# Reading a minibinder's interface with a Wenyingzhuangia lipoprotein

The starting design is a helical, 93-residue minibinder that lays its first helix across strands and loops of the target, a beta-barrel fold lipoprotein from Wenyingzhuangia.

Target sequence: MKRKMISAIVVMTMLLIGCSKDDSEPINQDDTTDIVTTEKSIYKLVFTQRGEVENFTGALFFSGLSDDVYDVNTLEVVDGKEVFLGRTAIVNMHERKEGSYTFLTEEKTKSVHIVVTTSGYSITDVGVTYNMTVYKDDEEIFNQDFEVVKGSSSTPKSYVF

Starting binder: MEEEEEEKEKKEIILFYEAIKNYVAIFGFYAKEKAPELMIKAAKKIREIINKFKSGDKEDIDKLKELIDKVEENPESYEELIEFLEELIEEAK

Backbone model:
């Protein structure tokens, strides 16, 4: 768990090192990146929380963007049905049960921005983990596990794909 | 049994304030990242959450609402809201 206000540093590291050197322009010496990176995609996030989830709280932001503009709506898939959340949706994971939650962009977009913050209950053991798995047109491009630490203070972690 | 119930109530209050703080953290993060529409959406959602909470001290809840209004008008003031939430959490312990 990182200190509050260190998320900007983590963001820069994640942007530079992700599954590709640039989420829109893969790093190689020929020009194949411009063909792949100019194409818009459907992005999907599967957020999974496990353990004693009543001992933590969190907030999740997932939205598609182009040129620093959040221009694509977010949907949540609930029991196989797409539920409209709108642009710039912030999802409260507080009071949600253990399980997996699926979000996707309503239409194809150039990029997606994800921000996660979590806090662990400060008095007793937390026993909570979560996973973020991100797909670009059904291809897994990110998969990471996290542990919620007892008494952890929220430090936003930002990802751009 | 009585101690277990007090512990559960304390946990509920602490986690409620922590949930608000998580929302504010995302909101404040985006004030720096050129996404002002998030400031308005976040403030509105936080107000909805506060309005549903029944356990906090009335004066504390009223001040939270005041600080949320201030953040909606001037998103850069979110740090004052975070500081107040941290005080409330510490007092609830």
């Amino acid at each position: 768990m990182k200190r509050k206000m260190i998320s900007a540093i983590v963001v820069m590291t994640m942007l530079l090192i992700g599954c590709s050197k640039d989420d829109s322009e893969p790093i190689n010496q020929d020009d194949t990146t411009d063909i792949v990176t100019t194409e818009k995609s459907i992005y999907k996030l599967v957020f999974t929380q496990r353990g004693e989830v009543e001992n933590f709280t969190g907030a999740l932001f997932f939205s598609g963007l182009s040129d620093d503009v959040y221009d694509v709506n977010t949907l949540e898939v609930v029991d196989g049905k797409e539920v409209f959340l709108g642009r710039t949706a912030i999802v409260n994971m507080h009071e949600r049960k253990e399980g997996s939650y699926t979000f996707l962009t309503e239409e194809k977009t150039k990029s997606v921005h994800i921000v996660v913050t979590t806090s662990g209950y400060s008095i007793t053991d937390v026993g909570v983990t979560y996973n973020m798995t991100v797909y670009k047109d059904d291809e897994e491009i990110f998969n990471q596990d996290f542990e919620v630490v007892k008494g952890s203070s929220s430090t936003p972690k930002s990802y751009v794909f | 049994m009585e101690e277990e119930e007090e512990e559960k109530e304390k946990k509920e209050i602490i986690l409620f304030y922590e949930a608000i703080k998580n929302y504010v953290a995302i909101f404040g993060f985006y004030a720096k990242e050129k996404a002002p529409e998030l400031m308005i959406k976040a403030a509105k959602k936080i107000r909805e959450i506060i309005n549903k909470f029944k356990s906090g001290d009335k004066e504390d809840i009223d001040k939270l609402k005041e600080l949320i209004d201030k953040v909606e008008e001037n998103p850069e003031s979110y740090e004052e809201l975070i500081e107040f939430l941290e005080e409330l959490i510490e007092e609830a312990k």

One end of that helix rests on target Tyr121, its middle hydrogen-bonds to target Ser119, and binder Tyr23, Ile26, Phe29 and Tyr30 cover a largely nonpolar patch that includes target Phe61, Ile90 and Val115. Each step edits the working design, meaning the best so far, and is compared with it. All structures and binding outcomes here are computed predictions, not measurements.

## Step 1

After Y23F/Y30R/L38D, how well does this binder bind? Probably less well, so the edits are dropped. Binder Tyr23 hydrogen-bonds to the backbone of target Ile90, Tyr30 lies against target Phe61 and Val115, and Leu38 meets target Thr88. The variant has no reliable pose. New charges at mostly nonpolar contacts may be the cause, but no edit is isolated.

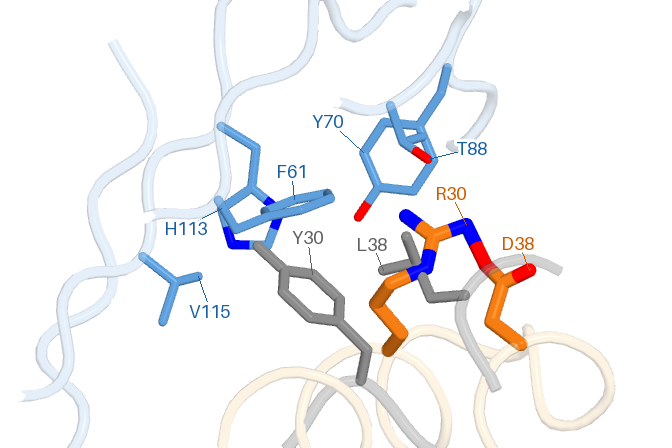
Y30R and L38D near target Phe61, Thr88 and Val115, with old side chains gray, new ones orange and target residues blue. Here and below, any dashes link polar atoms that lie close in one sampled model; the text follows the consensus of the predictions, so the two can differ.

## Step 2

True or false: K11E/E18S/F29N would boost affinity for the target. False; predicted affinity falls sharply, and the starting design stays. Binder Lys11 and Glu18 originally hydrogen-bond to target Asn55 and Ser119, while Phe29 covers target Val115 and Pro156. The variant cannot be placed with confidence, perhaps because several footholds change at once.

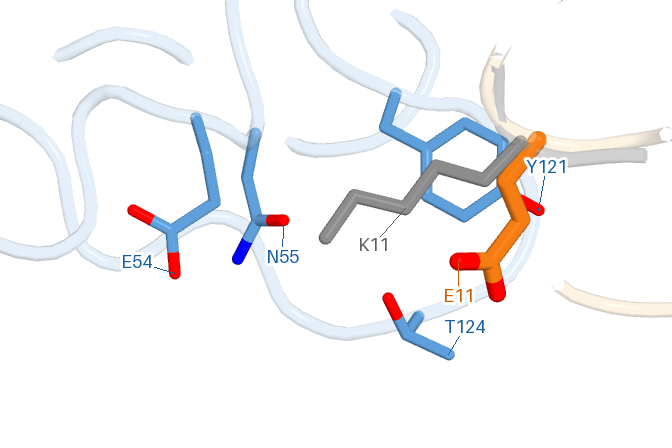
K11E, laid onto the earlier pose, near target Glu54, Asn55 and Tyr121.

## Step 3

Would I26T/K32R/L38V/K41L hurt how this binder sticks? No, likely no real effect, and the edits are not kept. Binder Thr26 gives up isoleucine's packing on target Ala59 and Phe61 but hydrogen-bonds to target Thr117, possibly an even trade. Val38 still meets target Thr88, while Arg32 and Leu41 make no lasting contact.

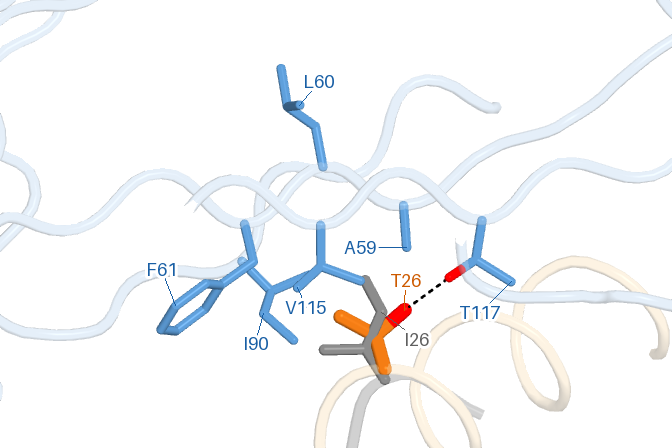
I26T among target Ala59, Phe61, Ile90 and Thr117.

## Step 4

After K21E/F29P/L38E, how well does it bind? Probably less well, so these are set aside. The edits replace binder Lys21, which hydrogen-bonds to target Ser153, along with the nonpolar Phe29 and Leu38. No dependable pose emerges. Proline tends to break helices, making it a plausible but unproven culprit.

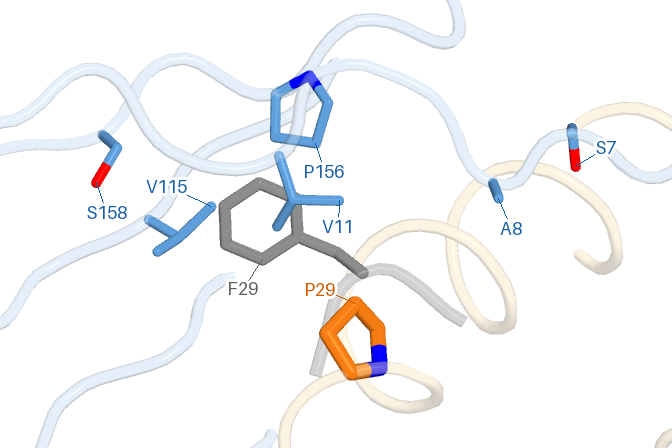
F29P near target Val115, Pro156 and Ser158.

## Step 5

True or false: E18Q/A19S/M39Q/K41R would raise affinity. True, predicted affinity rises greatly, and this becomes the working design. The pose shifts, and binder Gln18 trades target Ser119 for hydrogen bonds to Gly120 and Ser122. Arg41 hydrogen-bonds to target Thr88, which lysine only grazed. Ser19 stays against target Thr57, and Gln39 makes no steady contact. The new polar links may help, though credit belongs to the set.

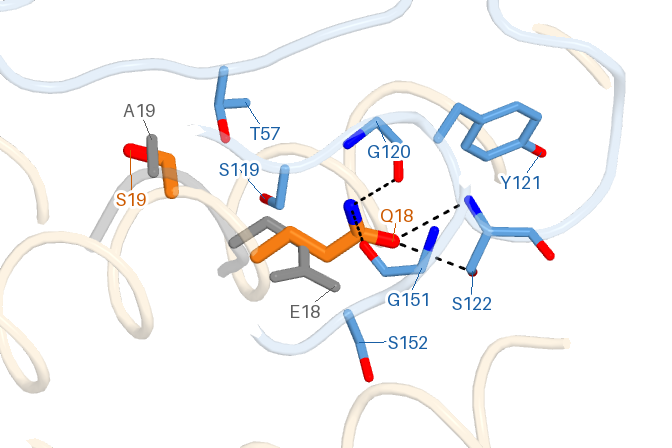
E18Q and A19S near target Thr57, Ser119, Gly120 and Ser122.

## Step 6

Would K45T weaken binding? Yes, it is predicted to, and lysine stays. Binder Lys45, in the second helix, only brushes target Ile90 and Asn92, and threonine loses even that. Such light contact explains little; threonine's poorer fit in helices may contribute.

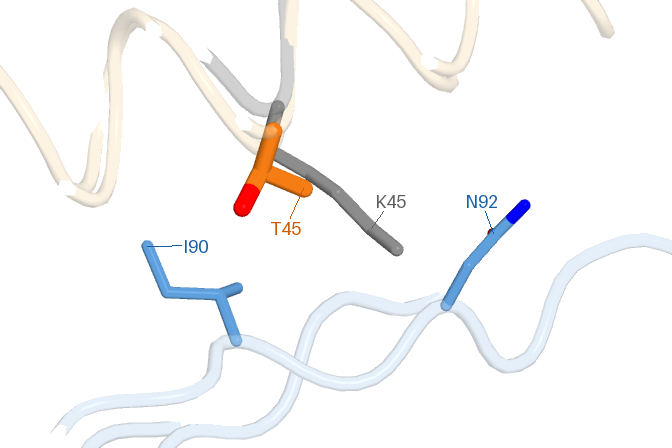
K45T near target Ile90 and Asn92.

## Step 7

After L15Y, how well does the binder hold on? Probably far less well, so leucine remains. Binder Leu15 nestles against target Thr57 and Tyr121, whereas the tyrosine variant finds no convincing pose. An aromatic ring may be too bulky here.

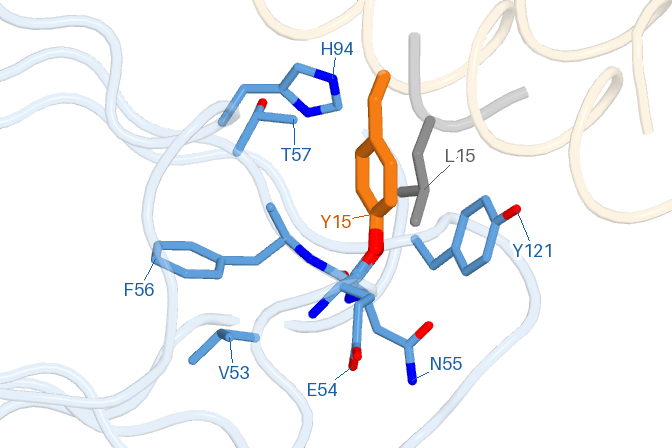
L15Y among target Asn55, Thr57, His94 and Tyr121.

## Step 8

True or false: Y78F would boost affinity. False; predicted affinity drops steeply, and the edit is discarded. Neither ring at this position in the binder's fourth helix steadily touches the target. Binder Phe29 loses target His113, but the contacts do not account for so large a fall.

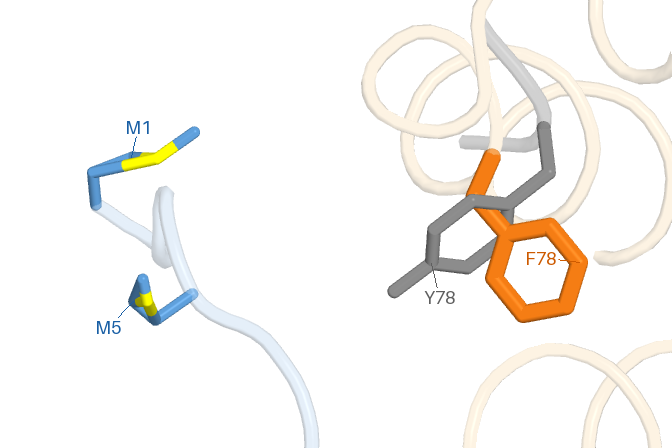
Y78F with target Met1 and Met5.

## Step 9

Would R41H hurt binding? Yes, it is expected to, so arginine stays. Binder Arg41 lies against target Thr88 and hydrogen-bonds to it, while histidine hardly reaches it. Arginine's length appears useful for bridging this gap.

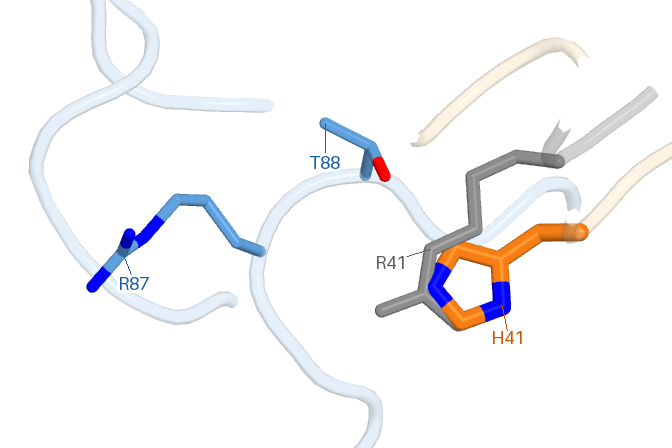
R41H near target Arg87 and Thr88.

## Step 10

After I14V/L15F/K45Q, how well does it bind? Probably much less well, and none is kept. Binder Val14 loses isoleucine's contacts with target Tyr121 and Ile123. Phe15 touches more of the target and Gln45 hydrogen-bonds to the backbone of target Ile90, but binder Lys11 loses its bond to target Asn55. A ring at 15 is again suspect, though not isolated.

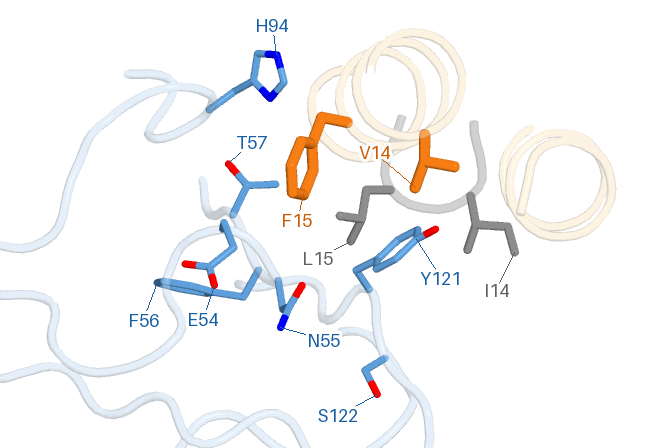
L15F and I14V near target Asn55, Thr57, His94 and Tyr121.

## Step 11

True or false: A25R would strengthen binding. False; modelled binding weakens greatly, and alanine stays. Binder Ala25 sits against target Pro156. Arginine instead hydrogen-bonds to target Ser153, while binder Phe29 loses target Ser158. The site seems to suit a small side chain.

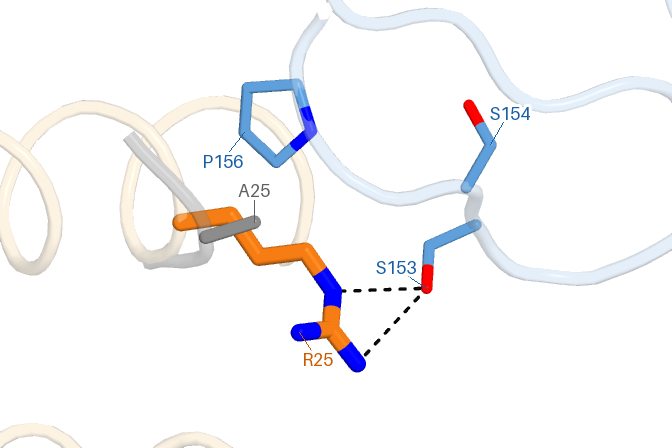
A25R near target Ser153, Ser154 and Pro156.

## Step 12

Would F29N hurt how the binder sticks? Yes, it is predicted to hurt badly, so phenylalanine remains. Binder Phe29 spreads over target His113, Val115 and Ser158, whereas asparagine merely skims target Pro156. A new salt bridge from binder Lys34 to target Asp68 apparently cannot replace that broad cover.

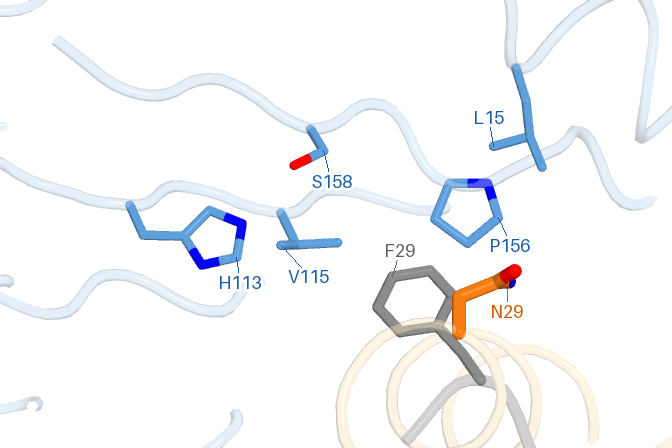
F29N near target His113, Val115, Pro156 and Ser158.

## Step 13

After K10L/K11D/I26W/L38F, how well does it bind? Probably less well, and the working design stands. Binder Trp26 touches more of the central patch than isoleucine, while Leu10 and Phe38 keep their predecessors' partners. The pose shifts, however: Asp11 leaves target Asn55 for Ser122 through Thr124, and binder Ile14 loses target Tyr121. That displacement may outweigh the added packing.

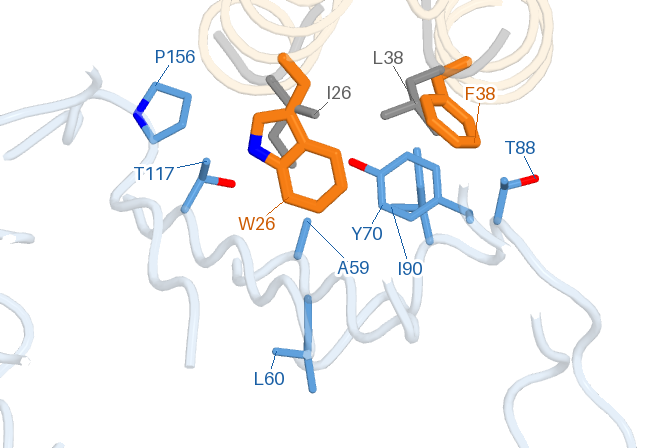
I26W and L38F near target Ala59, Tyr70, Thr88, Ile90 and Thr117.

## Step 14

True or false: K21S/A25V/K32M would improve affinity. False; predicted affinity falls a long way, and the edits are dropped. Binder position 21 remains barely in touch with the target, and 32 stays clear. Val25 keeps target Pro156 and adds Thr117. Crowding at 25 would fit step 11, but remains an inference.

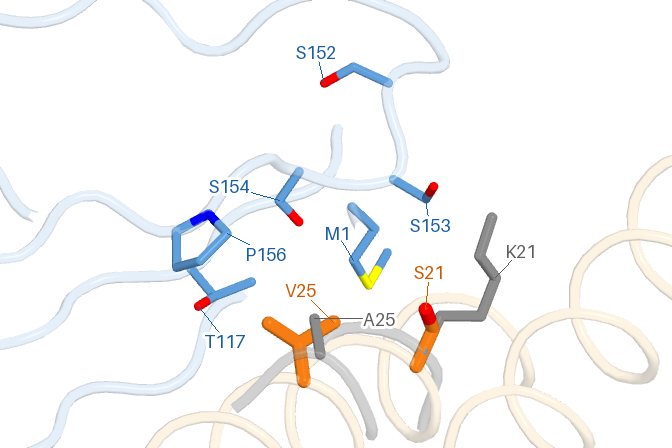
A25V and K21S near target Thr117, Ser153 and Pro156.

## Step 15

Would I14T hurt binding? No, it should actually help, and it joins the working design. Binder Thr14 keeps target Tyr121 but releases Ile123, while binder Gln18 moves from target Ser122 toward Ser119. A smaller, more polar residue may suit this loop edge, though the contacts offer no clear explanation.

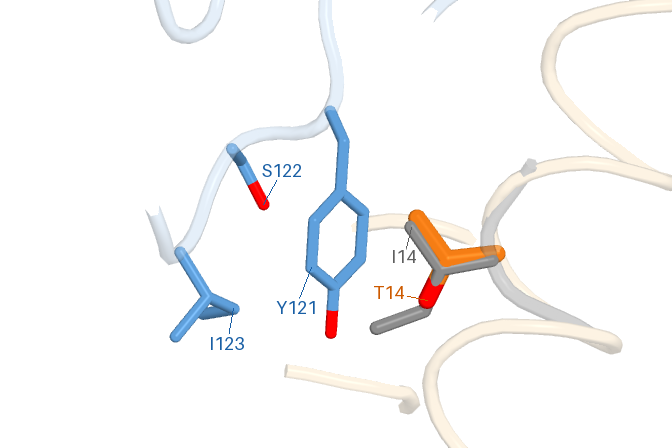
I14T beside target Tyr121, Ser122 and Ile123.

## Step 16

After Y23F/G28A/Y30F, how well does it bind? Probably better, and all three are carried forward. Binder Phe23 keeps target Ala59, Phe61, Ile90 and Asn92, and Phe30 keeps target Phe61 and Val115. Neither tyrosine hydrogen-bonds to the target in the preceding design, so shedding their hydroxyls may ease burial. Ala28 makes no steady contact but could stabilize the helix.

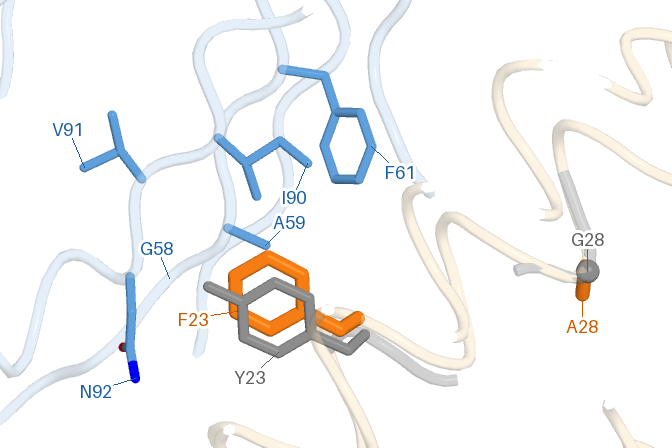
Y23F and G28A, with target Ala59, Phe61, Ile90 and Asn92.

## Step 17

True or false: S19M would boost affinity. False; predicted affinity goes down, and serine stays. Binder Ser19 now hydrogen-bonds to target Thr57. Methionine gives up that bond and reaches target Asn92 and His94, while binder Leu15 loses His94. This polar spot seems to favor a small residue.

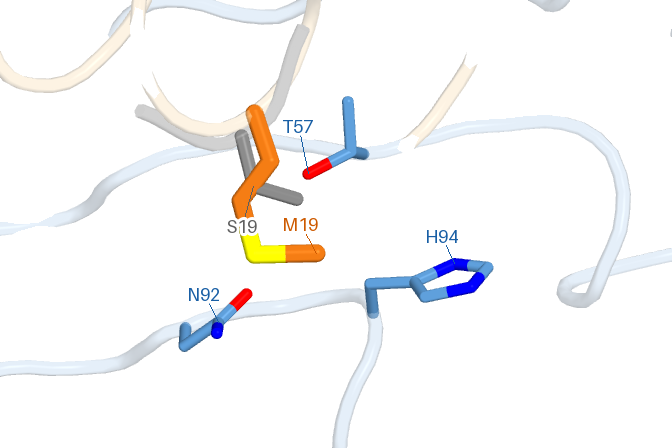
S19M near target Thr57, Asn92 and His94.

## Step 18

Would S19M/F53H/D57K hurt binding? Yes, it is predicted to hurt greatly, so the working design is unchanged. Binder Met19 again forfeits the bond to target Thr57. In a binder loop, His53 just grazes target Glu95 and Lys57 makes no steady contact. The loop edits may deepen the loss by disturbing the binder's fold.

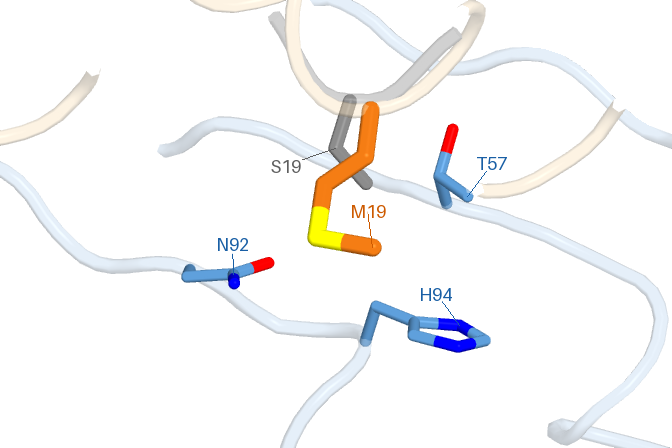
S19M in this variant, with target Thr57, Asn92 and His94.

## What this target wants

The best design comes from step 16 and carries I14T/E18Q/A19S/Y23F/G28A/Y30F/M39Q/K41R. It is predicted to bind far better than the starting design, with a confidently modelled interface.

Final binder: MEEEEEEKEKKEITLFYQSIKNFVAIFAFFAKEKAPELQIRAAKKIREIINKFKSGDKEDIDKLKELIDKVEENPESYEELIEFLEELIEEAK

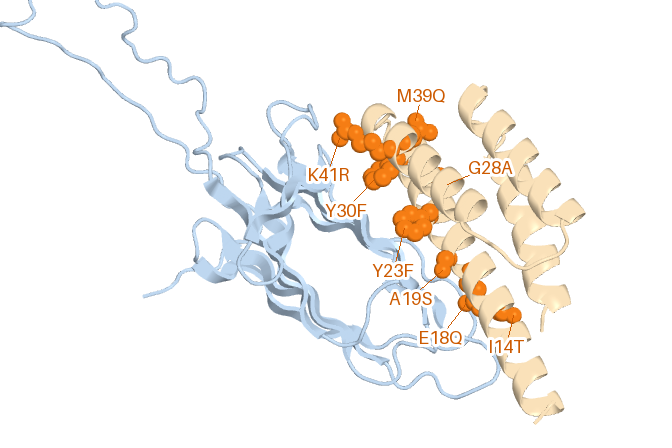
The final complex, with the target pale blue, the binder pale orange and side chains that differ from the start as orange spheres.

The predictions favor a nonpolar center, with binder Phe23, Ile26, Phe29 and Phe30 covering target Ala59, Phe61, Ile90, Val115 and Pro156. The ring at 29 has the most direct support, while threonine appears tolerable at 26.

Around that center, they favor hydrogen bonds from binder Lys11 to target Asn55, from Gln18 and Asn22 to target Ser119, and from Ser19 to target Thr57. Binder Thr14 and Leu15 suit target Tyr121, and a small Ala25 suits target Pro156. From the second helix, a long Arg41 reaches target Thr88 and Lys45 rests on target Ile90.

They argue against aromatic rings at binder position 15, bulk at 19 or 25, shorter replacements at 41 or 45, and, more tentatively, acidic residues at 11 or 38. Extra contacts alone do not ensure better predicted binding, and even Tyr78, away from the interface, is best left in place.